# Shaping a nanobody against Arabidopsis THO6

The starting design is a nanobody that lies across a patch of surface loops on THO complex subunit 6 (THO6) from Arabidopsis thaliana, using all three CDR loops and part of its framework.

Target sequence: MYGDATNWNEDEYRESILKEREIETRTVFRTAWAPPARISNPDAFVVASSDGTLAFHSLNSLVSQSASFGYSKGQDVMVAEPERVVRAHEGPAYDVKFYGEDEDALLLSCGDDGRVRGWKWREFAESDVSLHLKENHLKPLLELINPQHKGPWGALSPMPEINAMSVDPQSGSVFTAAGDSCAYCWDVESGKIKMTFKGHSDYLHTVVSRSSASQILTGSEDGTARIWDCKTGKCVKVIGSQDKKSRLRVSSMALDGSESWLVCGQGKNLALWNLPASECVQTIPIPAHVQDVMFDEKQILTVGAEPLLRRFDLNGALLSQIHCAPCSVFSISLHPAGVVAVGGYGGIVDVISQFGSHLCTFRSSSL

Starting nanobody: DVQLVESGGGLVQAGGSLRLSCAASGFTFSRYAMYWGRQAPGKGREWVSGISYSGSSTAYASSVKGRFTISRDNAKNTLYLQMNNLKPEDTALYYCARWLSGTYPFDYWGQGTQVTVSS

Structure prediction before any mutation:
Amino acid sequence: MYGDATNWNEDEYRESILKEREIETRTVFRTAWAPPARISNPDAFVVASSDGTLAFHSLNSLVSQSASFGYSKGQDVMVAEPERVVRAHEGPAYDVKFYGEDEDALLLSCGDDGRVRGWKWREFAESDVSLHLKENHLKPLLELINPQHKGPWGALSPMPEINAMSVDPQSGSVFTAAGDSCAYCWDVESGKIKMTFKGHSDYLHTVVSRSSASQILTGSEDGTARIWDCKTGKCVKVIGSQDKKSRLRVSSMALDGSESWLVCGQGKNLALWNLPASECVQTIPIPAHVQDVMFDEKQILTVGAEPLLRRFDLNGALLSQIHCAPCSVFSISLHPAGVVAVGGYGGIVDVISQFGSHLCTFRSSSL
Amino acid sequence: DVQLVESGGGLVQAGGSLRLSCAASGFTFSRYAMYWGRQAPGKGREWVSGISYSGSSTAYASSVKGRFTISRDNAKNTLYLQMNNLKPEDTALYYCARWLSGTYPFDYWGQGTQVTVSS
């Protein structure tokens, strides 16, 4: 909007410029599709950002905002207003997951402050129409706090960050991948650690639960993925090499629906494992560092330090490649209907249909 | 190979200030918590301060809290310690260290820089 030069307010102008730069410098670290609501917004999803916020968006609202958004020279991406936003963490929010089903689910987040926080999804998603959202600080129902460590010479660590979470619906446990090289199993009801998974020699990027075998898998900066028995806390398998010459960080991992196939993002490669055979079946080279992977049935979706969403079959054949608005992409979220949300640098989220067309592209507005 | 190189030490009068720097190389600096420690002549090593990898969380030994400020510039791979209101008992060899807090002991530390506070 062109301003009136005769009524220009310098402080308001400066504030608007600072807000614009803050929005453009954010990173979306994770998106997550919400479970189906009982009524209302069936395609809701949550965005976790580097400013520590969680933002709820409705795809219907985004499409409506996109339809009325006027693109012009100098404007690249719509800034979308979320349905709800909370400040979940001091420092970046790195991951979000849903614990439970339907409207009774908890929305869980983790971040740089070494905490997992949880809200009732119903309260987060359904707001009183008369609310003005002045209470952007919905109190979390749940808080898990990473242990601080005593070290040499009386040192006390800062609280280790939590980089990723996994929820096991069978056991009701939450697993965290932490910056102290450990993974933890939490009892959600008591808020206490049930098990510590210690053995990695560098911080963890990712954790994935394997319910069928009562296992978790962790991926680390130390170049290995590890498989752990949840009942004993012991490492049962080490995948990859800690040899400095061939060491490649394991940045992301995913299991297919059968929990027999594992894909690991390692540096500029996808490593595909058949777990019953304990065999690496395929290595797929990627031009950029891999930042997230997932399965869509027997196909592998991947994103990384490039503006592309790639899809491969189990033989390593490239099936599709879709240009994404973020120049570096940190998150893939697949809805059961085949709709994909990706998020990354610039606070940008792209929502892509099951047929590869862009449904909307936006920067999530925050507080 | 991991290297940590401290600088900025020197002689200063009580009540003065110094700013120490630690240049890091050989690892992804922005992904590790960093620490300052010190060793006074004839005494054991002492932890001074720590900072999370993003800089969002800091911790200090009680003897320096309120006087020292730890900070980092992840774009320059540099750790800092601003030391104000220096006292003779702050005289020590100061060194930076990397510590993966789920492990023991510190995995890397520098050679240090000497700080001498005269009365």

Numbering is sequential along each chain and follows no antibody scheme. The binder's Arg45, Trp47, Trp99 and Phe106 gather around the target loop that carries Trp153. CDR2 faces the target's acidic Asp112 and Glu161, while CDR1 meets its Asp202 and Tyr203. All structures and binding effects here come from computation, not experiment.

## 1. What does R31S+Y104H do?

In the binder, CDR1's Arg31 hydrogen-bonds to and rests against target Tyr203, and CDR3's Tyr104 lies on target Pro152. The variant is predicted to bind worse than the start. It has no reliable pose, so lost packing is only a possible reason.

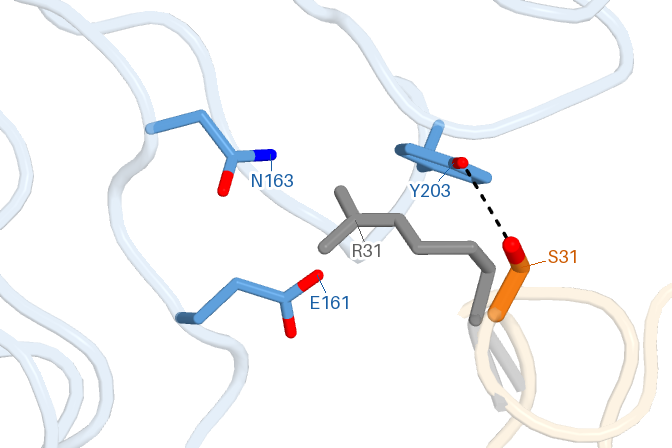
R31S near target Glu161, Asn163 and Tyr203, with the old side chain gray, the new one orange and target residues blue. Throughout, dashed lines are the polar contacts of just the one model drawn; some don't hold up in repeat predictions, and the text doesn't count them.

## 2. How does Y53R+W99Q+S101Q fare?

Binder Tyr53 hydrogen-bonds to target Tyr94 and Asp112, Trp99 lies along the target's Trp153 loop, and Ser101 touches target His149. By the score, this design is inferior to the start. Its placement is uncertain. Removing two well-packed aromatic rings could be costly, though no single substitution can be blamed.

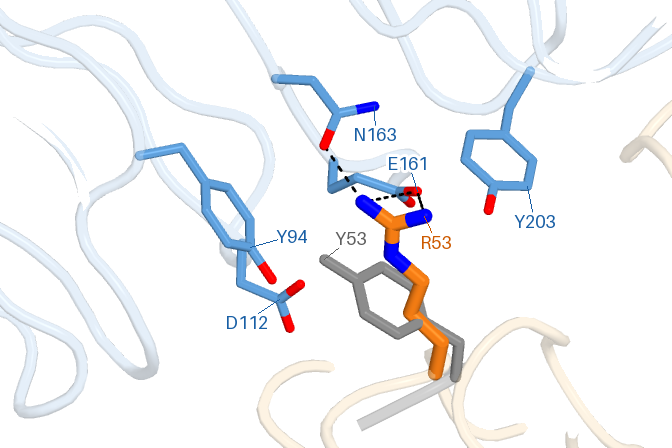
Y53R beside target Tyr94, Asp112 and Glu161.

## 3. What about R31S+S54R?

Binder Arg31, the partner of target Tyr203, now changes along with CDR2's Ser54, which hydrogen-bonds to target Asp112. Predicted binding is worse, and the start remains the running best. No dependable pose emerges to explain why. R31S is shared with trial 1, but neither trial tests it alone.

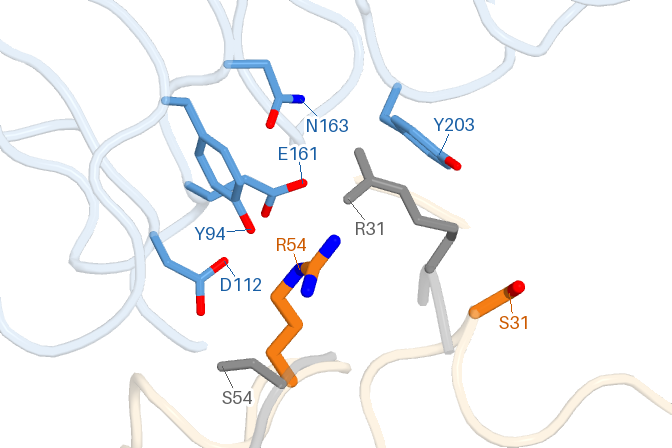
S54R and R31S with target Tyr94, Asp112 and Tyr203.

## 4. What follows from A59Y+T103D+P105E?

Ala59 in CDR2 has no steady partner, while CDR3's Thr103 and Pro105 only graze target Ser181 and Pro152, respectively. This design is predicted to bind better and becomes the running best.

The new Tyr59 packs against target Pro158 and hydrogen-bonds to the backbone of Met159, whereas Asp103 and Glu105 make little or no contact. The pose also shifts. Binder Trp47, Ala97 and Trp99 gain contacts along the Trp153 loop, as CDR1 loosens its hold on target Asp202 and Tyr203. An aromatic ring suits proline's flat, nonpolar surface, so Tyr59 plausibly contributes, but the gain belongs to the set.

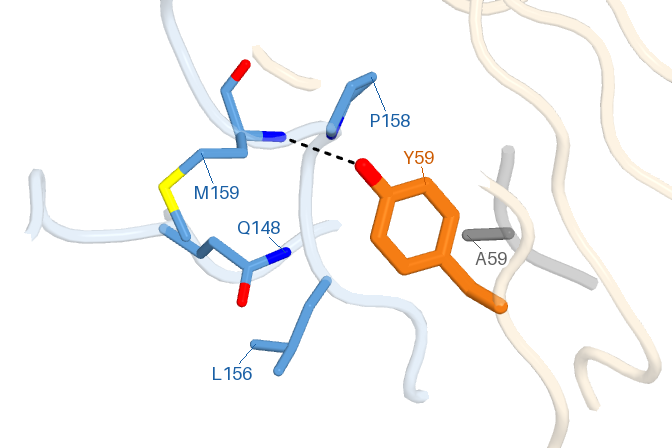
A59Y beside target Leu156, Pro158 and Met159.

## 5. Where does A33T+S57R+L100K lead?

Binder Ala33 brushes target Pro158, and in the shifted pose neither Ser57 nor Leu100 has a lasting contact. The result is inferior to the running best by the score.

Thr33 packs against target Pro158, Arg57 hydrogen-bonds to the backbone of target Asp113, and Lys100 just reaches target Ser201. Binder Arg31 also ends up near target Arg249. Repulsion between those positive charges may offset the added contacts.

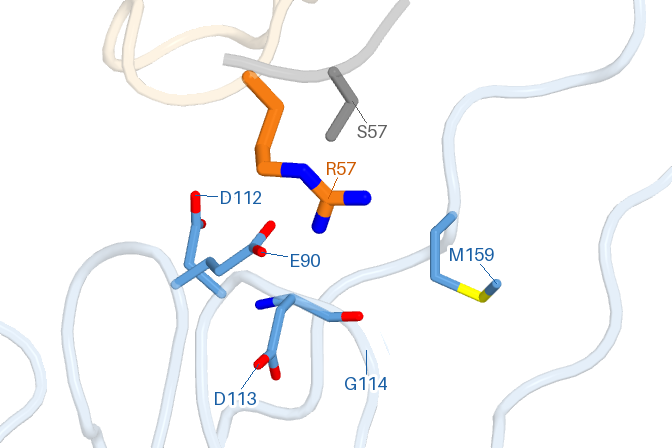
S57R near target Glu90, Asp112 and Asp113.

## 6. What happens with S57R+S62D+L100S+S101K?

Of these binder residues, only Ser101 has even a light contact, with target Gly179. The combination is superior by the score, and all four substitutions carry forward.

Arg57 forms a salt bridge with target Asp112 and hydrogen-bonds to its backbone, while Lys101 forms a salt bridge with target Asp202. Asp62 and Ser100 find no steady partner. Matching long, positive side chains to acidic patches is the likely benefit, although trial 5 shows that Arg57 does not guarantee a gain.

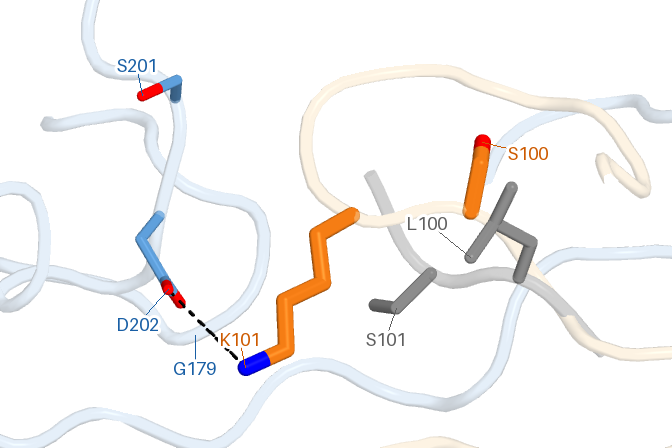
S101K and L100S with target Gly179, Ser201 and Asp202.

## 7. What does A33H do alone?

Ala33 in CDR1 now sits against target Pro158. With histidine there, the nanobody is predicted to bind worse. His33 rests on the same proline and adds no new partner, so the contacts do not explain the drop.

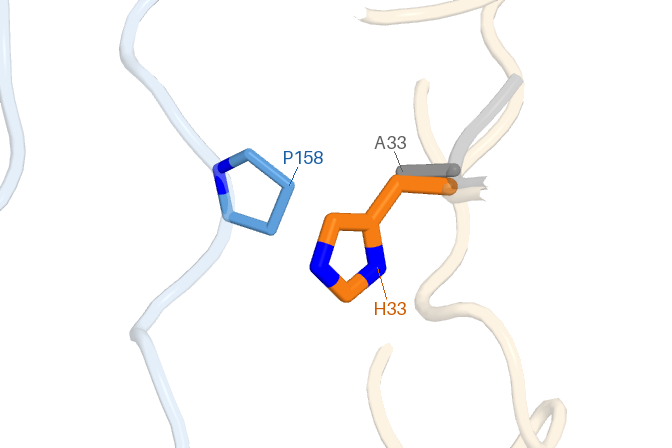
A33H beside target Pro158.

## 8. How does A33H+S100H compare?

The same change to binder Ala33, on target Pro158, is paired with one at Ser100, which touches nothing consistently. The pair is inferior by the score, leaving trial 6 as the running best.

His33 keeps the proline contact and His100 skims target Ser201. Binder Tyr53 gains hydrogen bonds, but Lys101 loses its packing and salt bridge with target Asp202, a loss that may outweigh them.

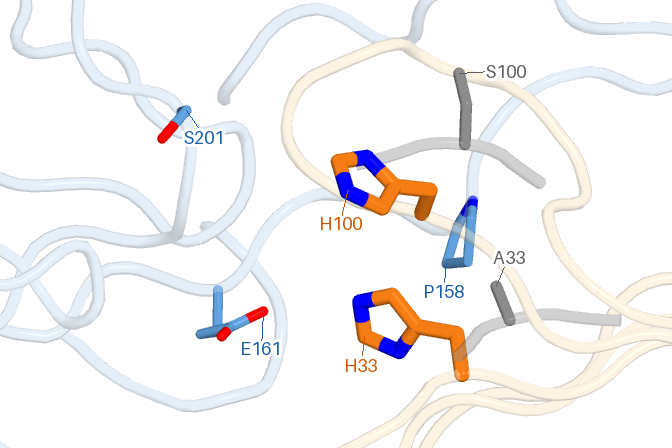
A33H and S100H with target Pro158, Glu161 and Ser201.

## 9. What comes of G26E+S52K+E105T?

Binder Gly26 and Ser52 have no stable contacts at this stage, and Glu105 lies against target Pro152. Better binding is predicted, making this the running best.

Lys52 forms salt bridges with target Asp112 and Glu161 and hydrogen-bonds to the backbone of Met159. Nearby, binder Tyr53 gains a hydrogen bond to target Glu161, and Arg57 gains one to the backbone of target Glu90. Glu26 has no steady partner and Thr105 stays on Pro152. A lysine between two carboxylates is an appealing explanation, though this trial alone cannot separate the substitutions.

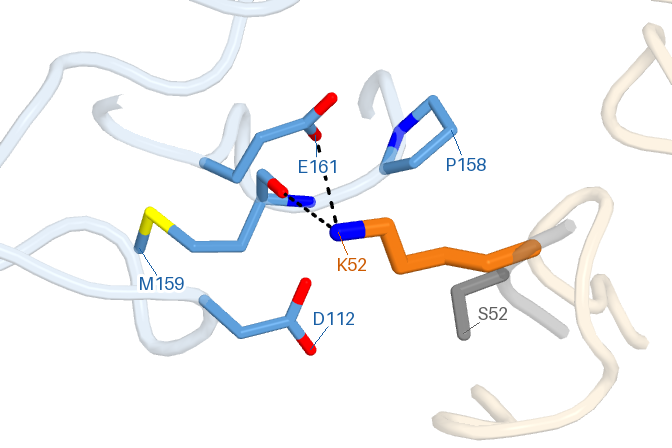
S52K among target Asp112, Met159 and Glu161.

## 10. How does A33H behave in this setting?

Binder Ala33 now only grazes target Pro158. Predicted binding is about the same with histidine, so alanine stays. His33 packs against the proline while binder Trp99 loses its contact there, which may amount to an even trade. Set beside trial 7, this suggests that a substitution's effect depends on its surroundings.

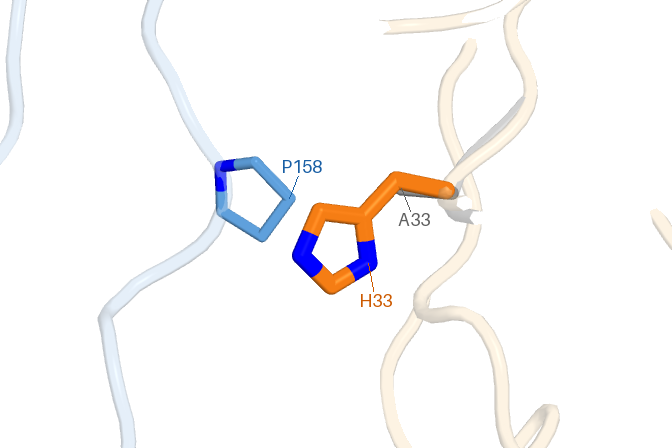
A33H next to target Pro158.

## 11. What is the effect of R31K+A33H+K101R?

Binder Arg31 now forms salt bridges with target Asp202 and Glu221, and Ala33 brushes target Pro158. Lys101 pairs with target Asp202 and hydrogen-bonds through its backbone to target Ser181. By the score, the variant is about level with the running best, and it is not kept.

Lys31 preserves the salt bridges, and His33 packs against Pro158. Arg101 leaves Asp202 for a salt bridge with target Glu161 and contacts with target Gly179 and Tyr203. Both charged positions still find acidic partners, which may be why little changes.

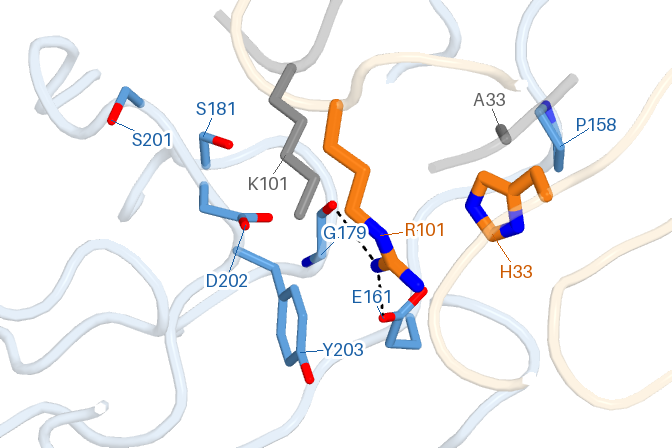
K101R and A33H with target Pro158, Glu161, Asp202 and Tyr203.

## 12. And K101R by itself?

Only binder Lys101, the partner of target Asp202 and Ser181, changes here. Predicted binding is essentially unchanged, and lysine stays. Arg101 again reaches target Glu161, Gly179 and Tyr203, while binder Arg57 loses contacts and Arg31 nears target Arg249. Either positive side chain seems to serve at position 101.

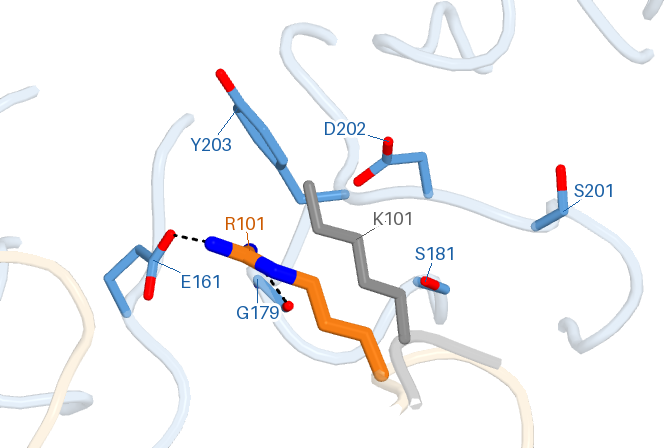
K101R among target Glu161, Gly179, Asp202 and Tyr203.

## 13. What does E26G+A33H+T105E show?

This reverses two substitutions from trial 9, at binder Glu26, which has no steady contact, and Thr105, which rests on target Pro152. It also replaces Ala33 at the edge of target Pro158. The design roughly ties by the score, so the running best stands.

Gly26 has no partner, Glu105 touches Pro152 lightly, and His33 again takes over from Trp99 on Pro158. This variant differs from the inferior design of trial 7 only by Lys52, which points to S52K as the source of the gain in trial 9.

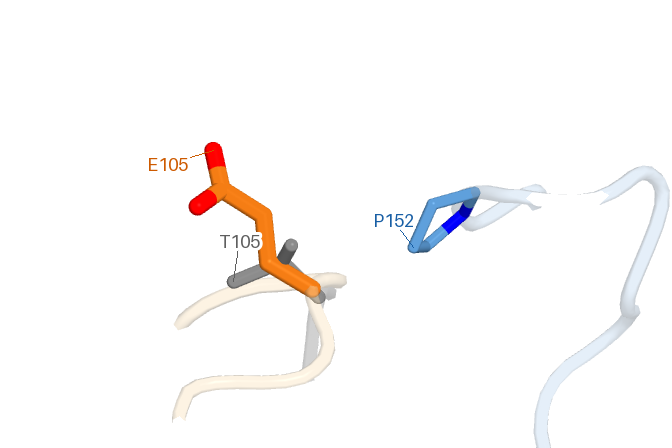
T105E beside target Pro152.

## 14. How does A33H+R57H turn out?

Binder Ala33 lightly touches target Pro158. Arg57 forms a salt bridge with target Asp112, packs against Asp113 and hydrogen-bonds to the backbone of Glu90. The variant is predicted to bind slightly worse and is set aside.

His33 packs against the proline, but His57 hardly reaches the arginine's former partners. Since A33H alone is neutral in this background, the small loss probably comes from putting a shorter, mostly uncharged side chain at position 57.

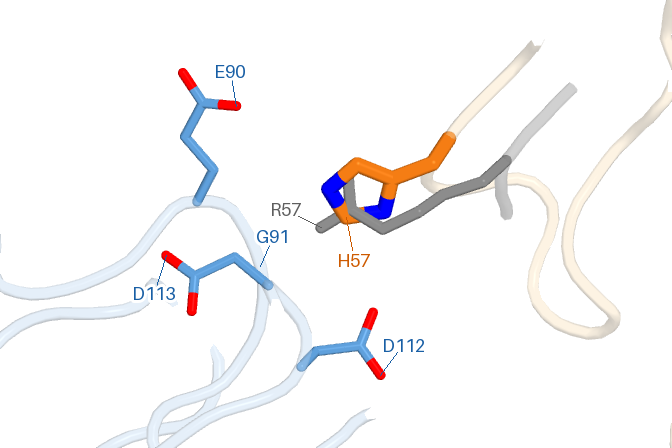
R57H near target Glu90, Asp112 and Asp113.

## What THO6 wants from a binder

The overall best is the design from trial 9, carrying G26E+S52K+S57R+A59Y+S62D+L100S+S101K+T103D+P105T. It is predicted to bind far better than the start, with moderate confidence in the modelled interface.

Final nanobody: DVQLVESGGGLVQAGGSLRLSCAASEFTFSRYAMYWGRQAPGKGREWVSGIKYSGSRTYYADSVKGRFTISRDNAKNTLYLQMNNLKPEDTALYYCARWSKGDYTFDYWGQGTQVTVSS

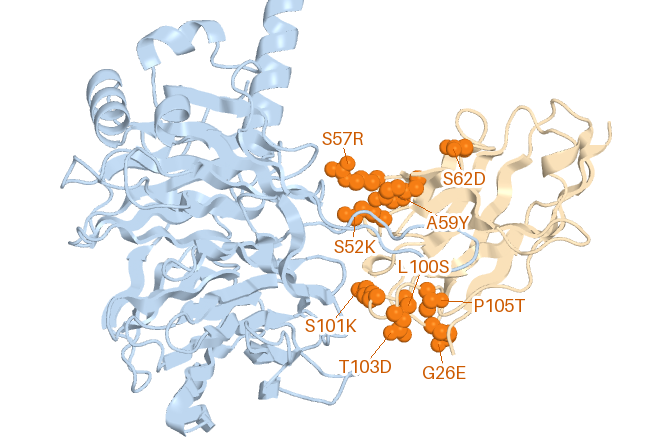
The final complex, with the target pale blue, the binder pale orange and side chains that differ from the start as orange spheres.

The predictions favor an aromatic cradle for the target loop from Pro152 to Pro158. Binder Trp47, Phe106 and Trp109, helped by Arg45 and Ala97, surround target Trp153, while binder Tyr35, Tyr59 and Trp99 cover target Pro158.

Around that core, they favor long, positive side chains facing the target's acids. Binder Lys52, between target Asp112 and Glu161, has the clearest support. Arginine appears slightly preferable to histidine at binder position 57, and either lysine or arginine seems acceptable at 31 and 101. Positions 26, 62, 100 and 103 make no steady contact in the final design.

The predictions give no reason to enlarge binder Ala33, where histidine is neutral at best. On the weaker evidence of combined substitutions, they also discourage shrinking Arg31 to serine or stripping the aromatic rings from Tyr53 and Trp99.